A tryptophan sits on a strand of the target, an Imm1 family immunity protein from Actinokineospora, in a site it shares with a tyrosine and many acidic side chains. The binder is a nanobody (VHH).

Target sequence: MTNPPQSVYSLDSLDGDPAPVLEALRNRAADQARVDSRSGTVWWLDDVSPDHDRCLIVGVRGEVGVLVWDDEDTGSCIPEHGLNTTDVDYFTVTGDHYPQQPGREVPVDQVIEAAREFVATRRRPSNIRWISDTRPRG

Starting nanobody: EVQLVESGGGLVQAGESLRLSCAASGSLSGLIGMGWYRQPPGKQREGVAAITGDGRPSYAESVKGRFAISKANAKNTVYLQMNSLRPEDTAVYYCKVRLIFGRYWGQGTQVTVSS

Folding the sequences together gives this model.
Amino acid sequence: MTNPPQSVYSLDSLDGDPAPVLEALRNRAADQARVDSRSGTVWWLDDVSPDHDRCLIVGVRGEVGVLVWDDEDTGSCIPEHGLNTTDVDYFTVTGDHYPQQPGREVPVDQVIEAAREFVATRRRPSNIRWISDTRPRG
Amino acid sequence: EVQLVESGGGLVQAGESLRLSCAASGSLSGLIGMGWYRQPPGKQREGVAAITGDGRPSYAESVKGRFAISKANAKNTVYLQMNSLRPEDTAVYYCKVRLIFGRYWGQGTQVTVSS
Repeated sequence: MTNPPQSVYSLDSLDGDPAPVLEALRNRAADQARVDSRSGTVWWLDDVSPDHDRCLIVGVRGEVGVLVWDDEDTGSCIPEHGLNTTDVDYFTVTGDHYPQQPGREVPVDQVIEAAREFVATRRRPSNIRWISDTRPRG
Repeated sequence: EVQLVESGGGLVQAGESLRLSCAASGSLSGLIGMGWYRQPPGKQREGVAAITGDGRPSYAESVKGRFAISKANAKNTVYLQMNSLRPEDTAVYYCKVRLIFGRYWGQGTQVTVSS
């Protein structure tokens, strides 16, 4: 059975099991290694309840990918030493365009580990250092 | 830009029911979730119920079993069915929509439950 492609994963639906997210990330990274890695693919892992509203944005683009932390109470955070210095084109699995601002890209293995940790623990991933991002969202 | 319009509030007696509606205008591309919050008189705003984009509801303990959140995707509308209302449910109720780009709040609708 094939699963329909998803751009947004709810942590409530995943119920601590990161496998569907990790499969999506790894499959896309493998496809991009075969074709062209000038653009990436992006997903949202959401943790929304009456008590909080936070999201880990994850993406893959060949050997790198995106991490953004978005928490209603504490704000938006990006990696301290993100690799991209310009906007980079990212798209959802359905082709919608979400360019990624500078400072968001890290090695792809860090994206995969951050996604695993967030789904399993519901805490902001600890495998990278975060800094606040006060730039307007585009 | 997203605008939210709540309706369905009013004055009711304890034990009665109300149904709140929140209609979203504009584009809901990238919907992550929707929810209801309330601010009782003289208190901080608190979460009541939330529903994810894939339809999974969650509730504050104080309303479990009495309130039900649902959404109608074709109408860009979220609902809160409030049963067995109590005076402590008196509050301004706010709708919230969470999209990929941001969070949007309604202006609120008053619910008053008399004993």

All structures and binding effects described here are computed, not measured in a laboratory. Numbering is sequential along each chain, with no antibody scheme, and residues belong to the nanobody unless marked as the target's. Each mutant is built on and compared with the template, the best design so far.

## Mutant 1

What does R56N do in CDR2?

Result: Predicted binding is essentially unchanged, and the template stays. Arginine rests against target D12 and S13, on a helix, whereas asparagine hydrogen-bonds to target S13. One interaction may compensate for the other.

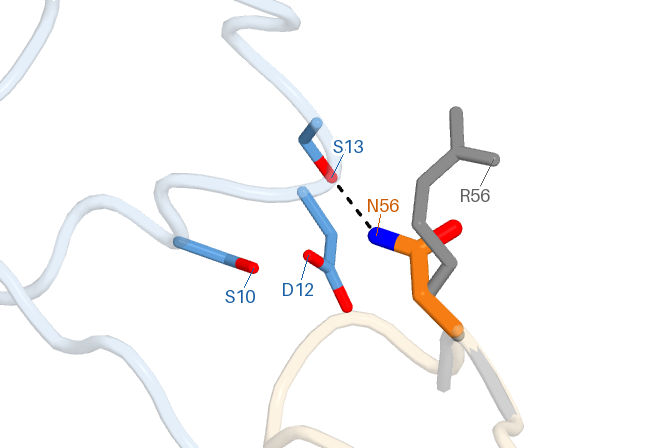
R56N, with the old side chain in gray, the new one in orange, and target S10, D12 and S13 in blue. Each close-up shows one of several predicted models, with close polar atoms joined by dashes; the discussion ignores those that don't recur across predictions.

## Mutant 2

How does T52V/R103Y, in CDR2 and CDR3, fare?

Result: This mutant is far less likely to bind, by the model. In the template, T52 touches target S10, while R103 forms salt bridges with target D53 and D70. Neutral tyrosine cannot supply those bridges, a plausible cost, but the mutant cannot be placed reliably and T52V may contribute.

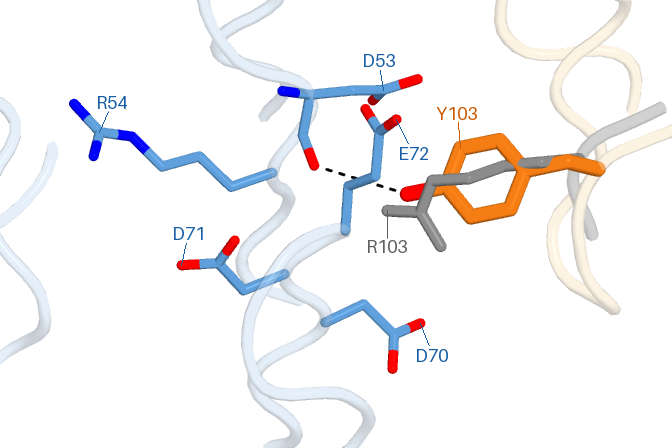
R103Y beside target D53, D70 and E72.

## Mutant 3

What follows from I32L/S58G, in CDR1 and CDR2?

Result: The mutant is predicted to bind about as well as the template and is not adopted. Leucine keeps isoleucine's contact with target D46 and adds target V8. Glycine gives up serine's glancing contacts with target V48 and S49, while A50 picks up target P50. These modest packing changes seem to be tolerated.

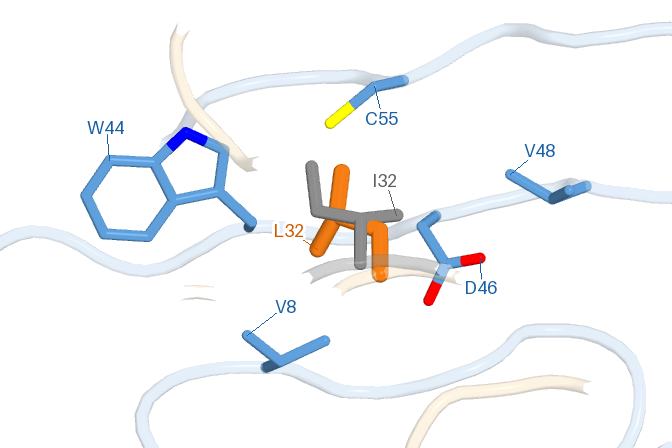
I32L among target V8, W44 and D46.

## Mutant 4

What happens with L31Q/R103Y, in CDR1 and CDR3?

Result: The pair is predicted to weaken binding. Y103 lies against target D53, D71 and E72 and makes backbone hydrogen bonds, but arginine's salt bridges are gone. R98 trades target D70 for target D46, D54 loses its hydrogen bond to target S13, and Q31 drops a faint contact with target V8. Packing may be a poor substitute for charge here, though neither mutation is tested alone.

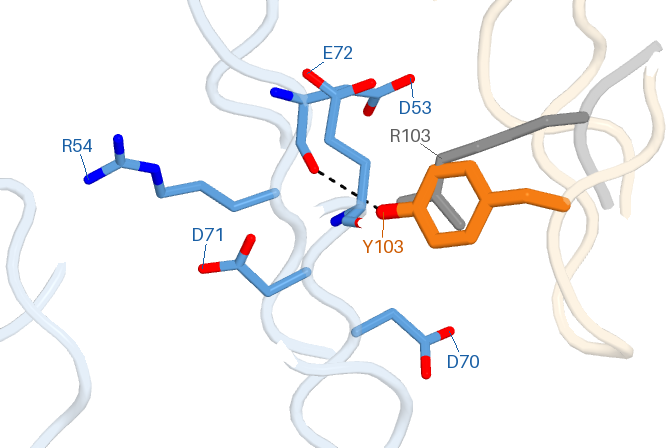
R103Y with target D53, D70, D71 and E72.

## Mutant 5

How does I32M/D54E/K96R/R103E, spanning all three CDRs, compare?

Result: It is predicted to bind much worse, and no dependable bound structure emerges. The template's K96 and R103 pair with an acidic cluster, target D53, D70 and E72. K96R keeps its charge, but R103E would point a carboxylate at other carboxylates. Repulsion is a reasonable inference, although the other mutations may share the blame.

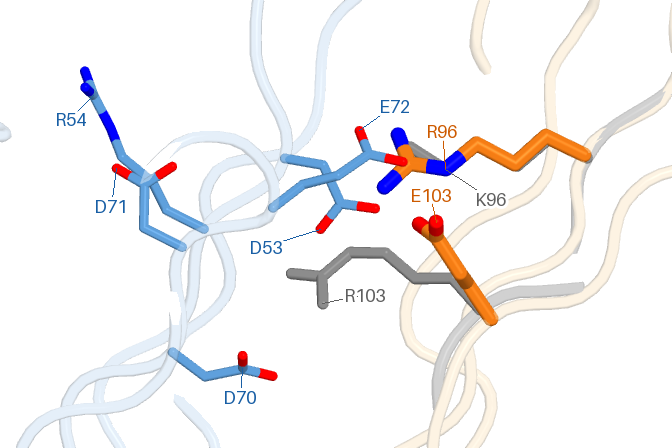
R103E and K96R, laid onto the earlier design's pose, near target D53, D70 and E72.

## Mutant 6

What is the effect of L31F/Y59L/F101G/R103H?

Result: Together they are predicted to diminish binding sharply. Histidine, shorter than arginine and mostly neutral, only grazes target D53 and D70. G101 loses the phenylalanine's packing on target Y98. Positions 31 and 59 remain peripheral, and I32 gains target V8. The missing salt bridges are again a likely cause, though not an isolated one.

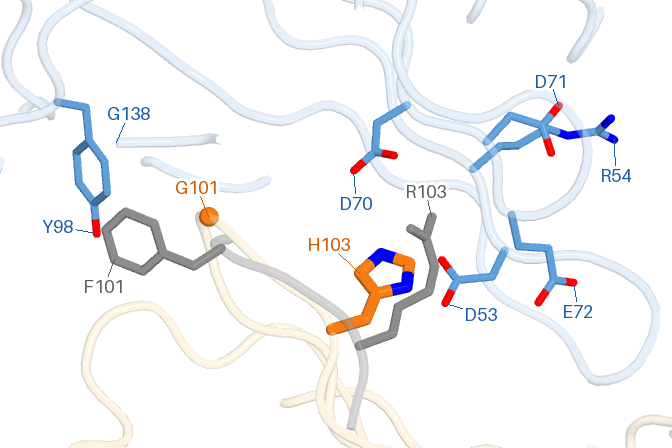
R103H and F101G with target D53, D70, E72 and Y98.

## Mutant 7

Where does L31F/Y59G/R98I/I100L lead?

Result: By the model, the nanobody becomes much less likely to bind. In the template's CDR3, R98 forms salt bridges with target D53 and D70, and I100 sits against target W44 and Y98. L31 and Y59 hardly reach the target. Putting a hydrophobic residue in place of R98 probably hurts, but the mutant's placement is too uncertain to tell.

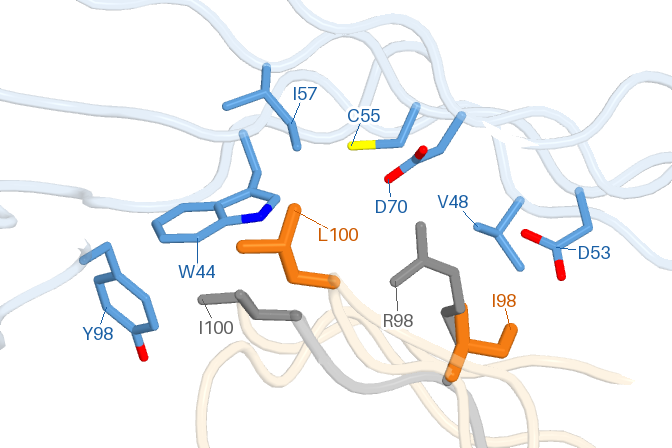
I100L and R98I near target W44, D53, D70 and Y98.

## Mutant 8

What does G33W do in CDR1?

Result: This mutation is predicted to weaken binding greatly. Glycine has no stable contact, while tryptophan packs against target V48 and D53. Meanwhile CDR2 loses ground: A50 leaves target S49, R56 leaves target D12, and D54 no longer hydrogen-bonds to target S13. In this template, the bulky ring may gain its contacts by displacing the neighboring loop.

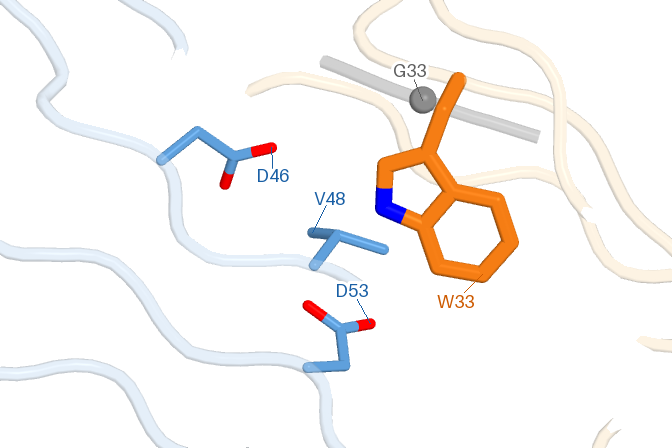
G33W beside target D46, V48 and D53.

## Mutant 9

How do the tyrosines of I32Y/F101Y perform?

Result: The mutant is predicted to bind worse. Y32 keeps target D46 and adds target V8, Y101 meets target Y98 as phenylalanine does, and R98 gains a salt bridge to target D46. These contacts do not explain the decline.

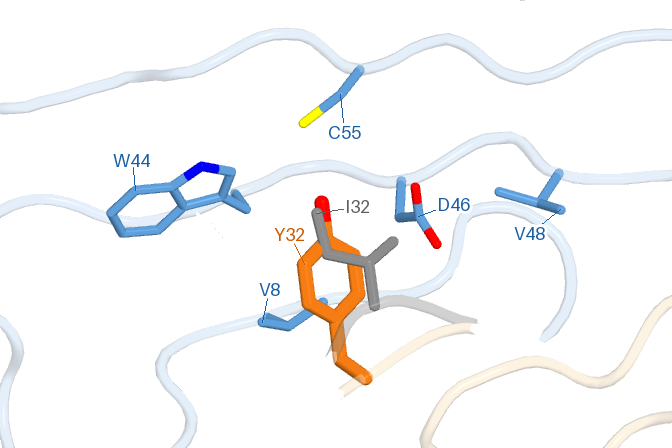
I32Y among target V8, W44 and D46.

## Mutant 10

What comes of I100R/F101G in CDR3?

Result: The pair is predicted to diminish binding. R100 retains the packing on target W44 and Y98, adding a hydrogen bond to target S7 and a salt bridge to target D96. G101 loses target Y98, and R98 stops packing against target D53 while gaining a bridge to target D46. Glycine may loosen the loop, but the contacts give no clear cause.

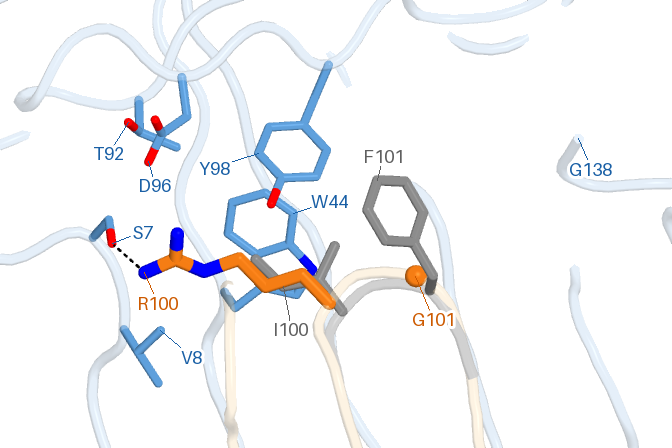
I100R and F101G with target S7, W44, D96 and Y98.

## Mutant 11

How does A50V/T52Y/S58Y/R98D turn out?

Result: It is far less likely to bind, by the model, and has no trustworthy bound arrangement. R98D reverses a charge that pairs with target D53 and D70. The other mutations enlarge small CDR2 residues facing target S10 and S49. Repulsion, crowding or both could be responsible.

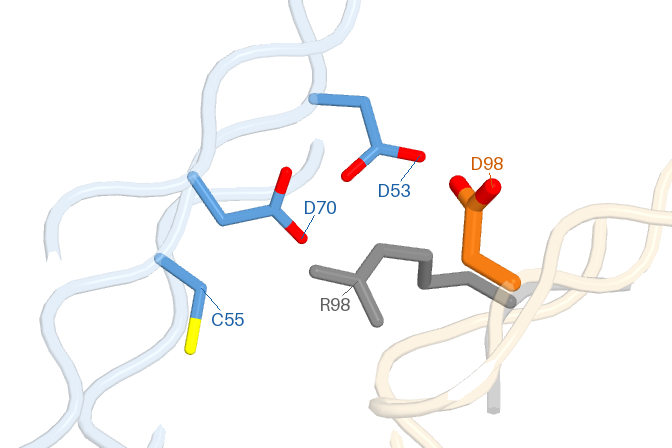
R98D, laid onto the earlier design's pose, near target D53, C55 and D70.

## Mutant 12

What does R98K/I100R change in CDR3?

Result: Predicted binding holds about level, so the template is retained. Lysine keeps the salt bridge to target D53 and pairs with target D46 in place of target D70. R100 lies against target W44 and Y98, as isoleucine does, and I32 gains target W44. This suggests that either basic residue can serve at 98, and that arginine's long stem can provide the packing at 100.

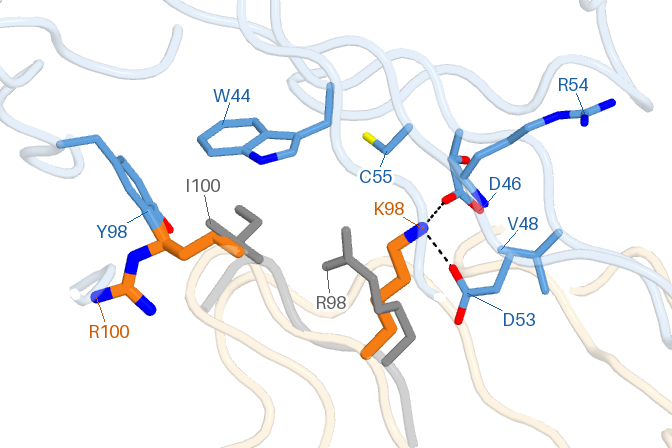
R98K and I100R with target W44, D46, D53 and Y98.

## Mutant 13

What happens with A50Q/K96H, in CDR2 and CDR3?

Result: The mutant is predicted to bind far worse, and its position on the target is unresolved. In the template, A50 fits against target S49, and K96 forms salt bridges with target D53 and E72. Glutamine may be too large, and histidine probably cannot sustain the bridges, but their effects cannot be separated.

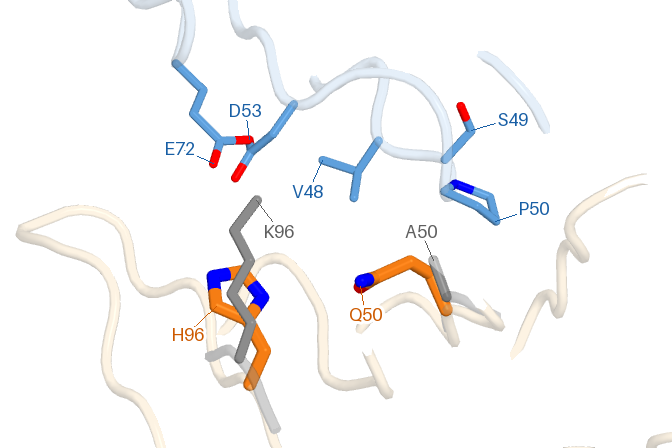
A50Q and K96H near target S49, D53 and E72.

## Mutant 14

How does G53S/I100V, in CDR2 and CDR3, fare?

Result: The pair is predicted to boost binding, and both mutations enter the template. Position 53 has no lasting target contact before or after. Valine keeps isoleucine's packing on target W44 and Y98, and I32 now reaches target V8 and W44. The smaller valine may let CDR1 settle closer, or serine may steady CDR2.

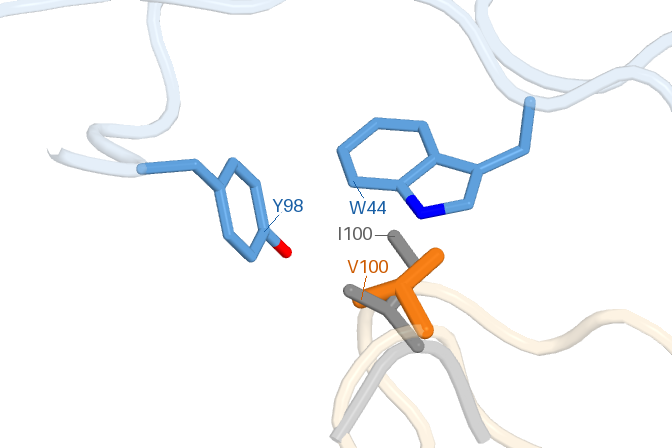
I100V against target W44 and Y98.

## Mutant 15

What is the effect of F101N in CDR3?

Result: The nanobody is more likely to bind, by the model, and N101 is carried forward. Phenylalanine leans on target Y98, whereas asparagine makes no persistent target contact. The ring is evidently dispensable in this template, but the contacts do not account for the gain.

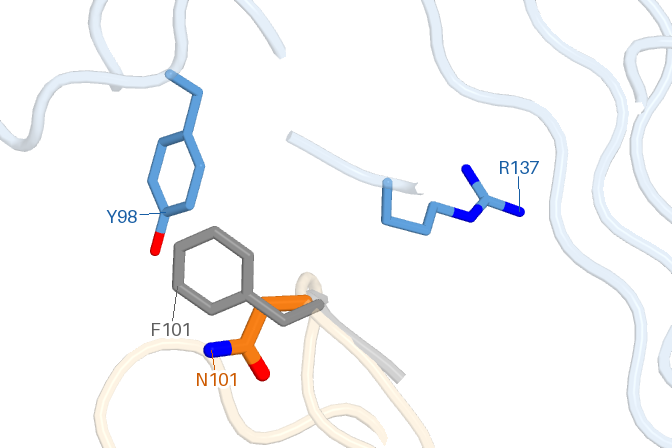
F101N near target Y98 and R137.

## Mutant 16

Where does S29K/G33W/R56H/S58K, in CDR1 and CDR2, lead?

Result: The set is predicted to strengthen binding, and this mutant becomes the template. K29 forms a salt bridge with target D96, where serine has no regular contact. K58 replaces a light touch with a salt bridge to target D12 and a hydrogen bond to the backbone of target V48, despite the like charge of target R122 nearby. H56 keeps target D12, and framework A60 gains target P50. In exchange, A50 loses target S49 and R98 loses target D53.

W33 packs against target V48 and D53, just as in mutant 8, where the outcome is the opposite. The new lysines or the mutations already adopted may help accommodate the ring, but no single change can take the credit.

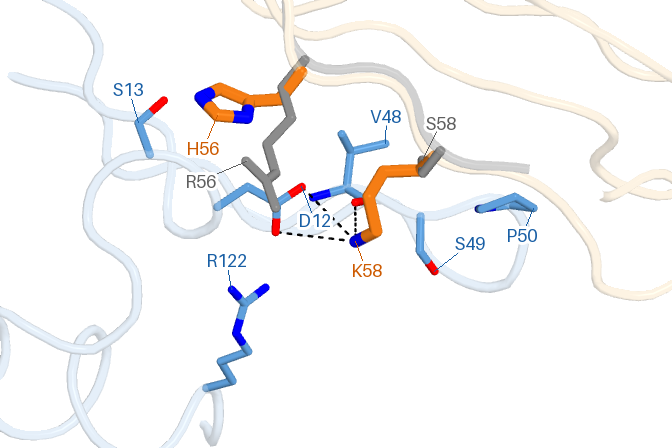
S58K and R56H with target D12, S13, V48 and R122.

## Mutant 17

What follows from T52V/R103E, in CDR2 and CDR3?

Result: These mutations are predicted to weaken binding severely and are not kept. Glutamate forfeits arginine's salt bridges and sits close to the negative charge of target D53. K96 also loses target E72, although R98 regains its bridge to target D53. Position 52 shifts from target S10 to target V48. Charge reversal is the likelier cause, but T52V is never tested alone.

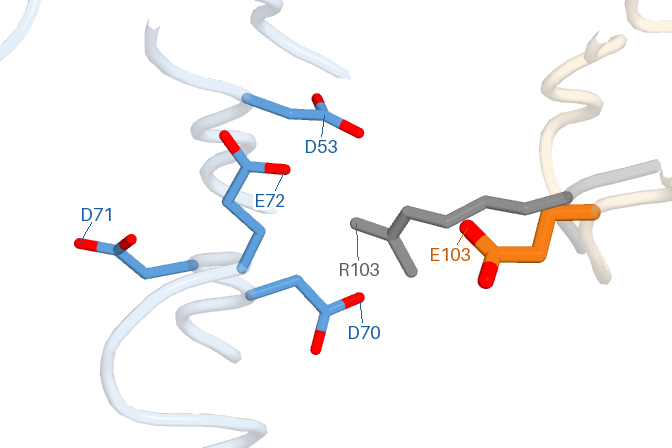
R103E facing target D53, D70 and E72.

## What this target wants

The best design overall is mutant 16, which carries S29K/G33W/G53S/R56H/S58K/I100V/F101N. It is predicted to bind far better than the starting nanobody, and its interface is modelled with confidence.

Final nanobody: EVQLVESGGGLVQAGESLRLSCAASGSLKGLIWMGWYRQPPGKQREGVAAITSDGHPKYAESVKGRFAISKANAKNTVYLQMNSLRPEDTAVYYCKVRLVNGRYWGQGTQVTVSS

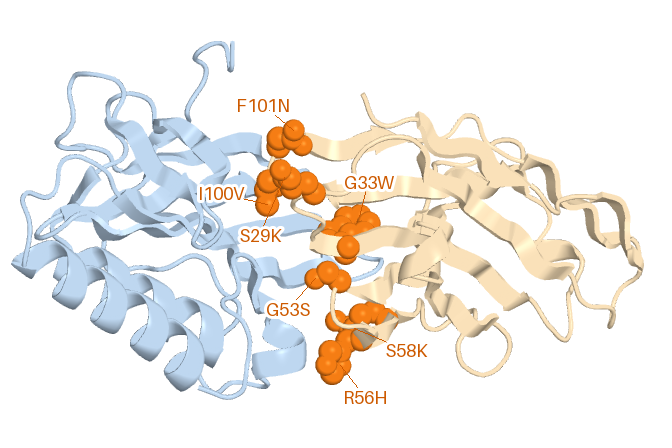
The whole final complex, with the target in pale blue, the nanobody in pale orange and side chains that differ from the start as orange spheres.

Above all, the predictions favor positive side chains at CDR3 positions 96, 98 and 103, facing target D53, D70 and E72. They also favor aliphatic packing, with V100 on target W44 and Y98 and I32 on target V8, W44 and D46. At 101, they prefer asparagine to phenylalanine.

Around this core, the favored design has lysines at 29 and 58 for target D96 and D12. It keeps a small A50 against target V48, and polar T52, D54 and H56 along target S10, S13 and D12.

The predictions argue against removing or reversing the charge at 96, 98 or 103: every such mutant fares worse, though each carries other mutations too. The same caveat applies to avoiding larger residues at 50 and glycine at 101. Tryptophan at 33 is favored only as part of a combination, so a new contact is best judged together with what it does to the rest of the interface.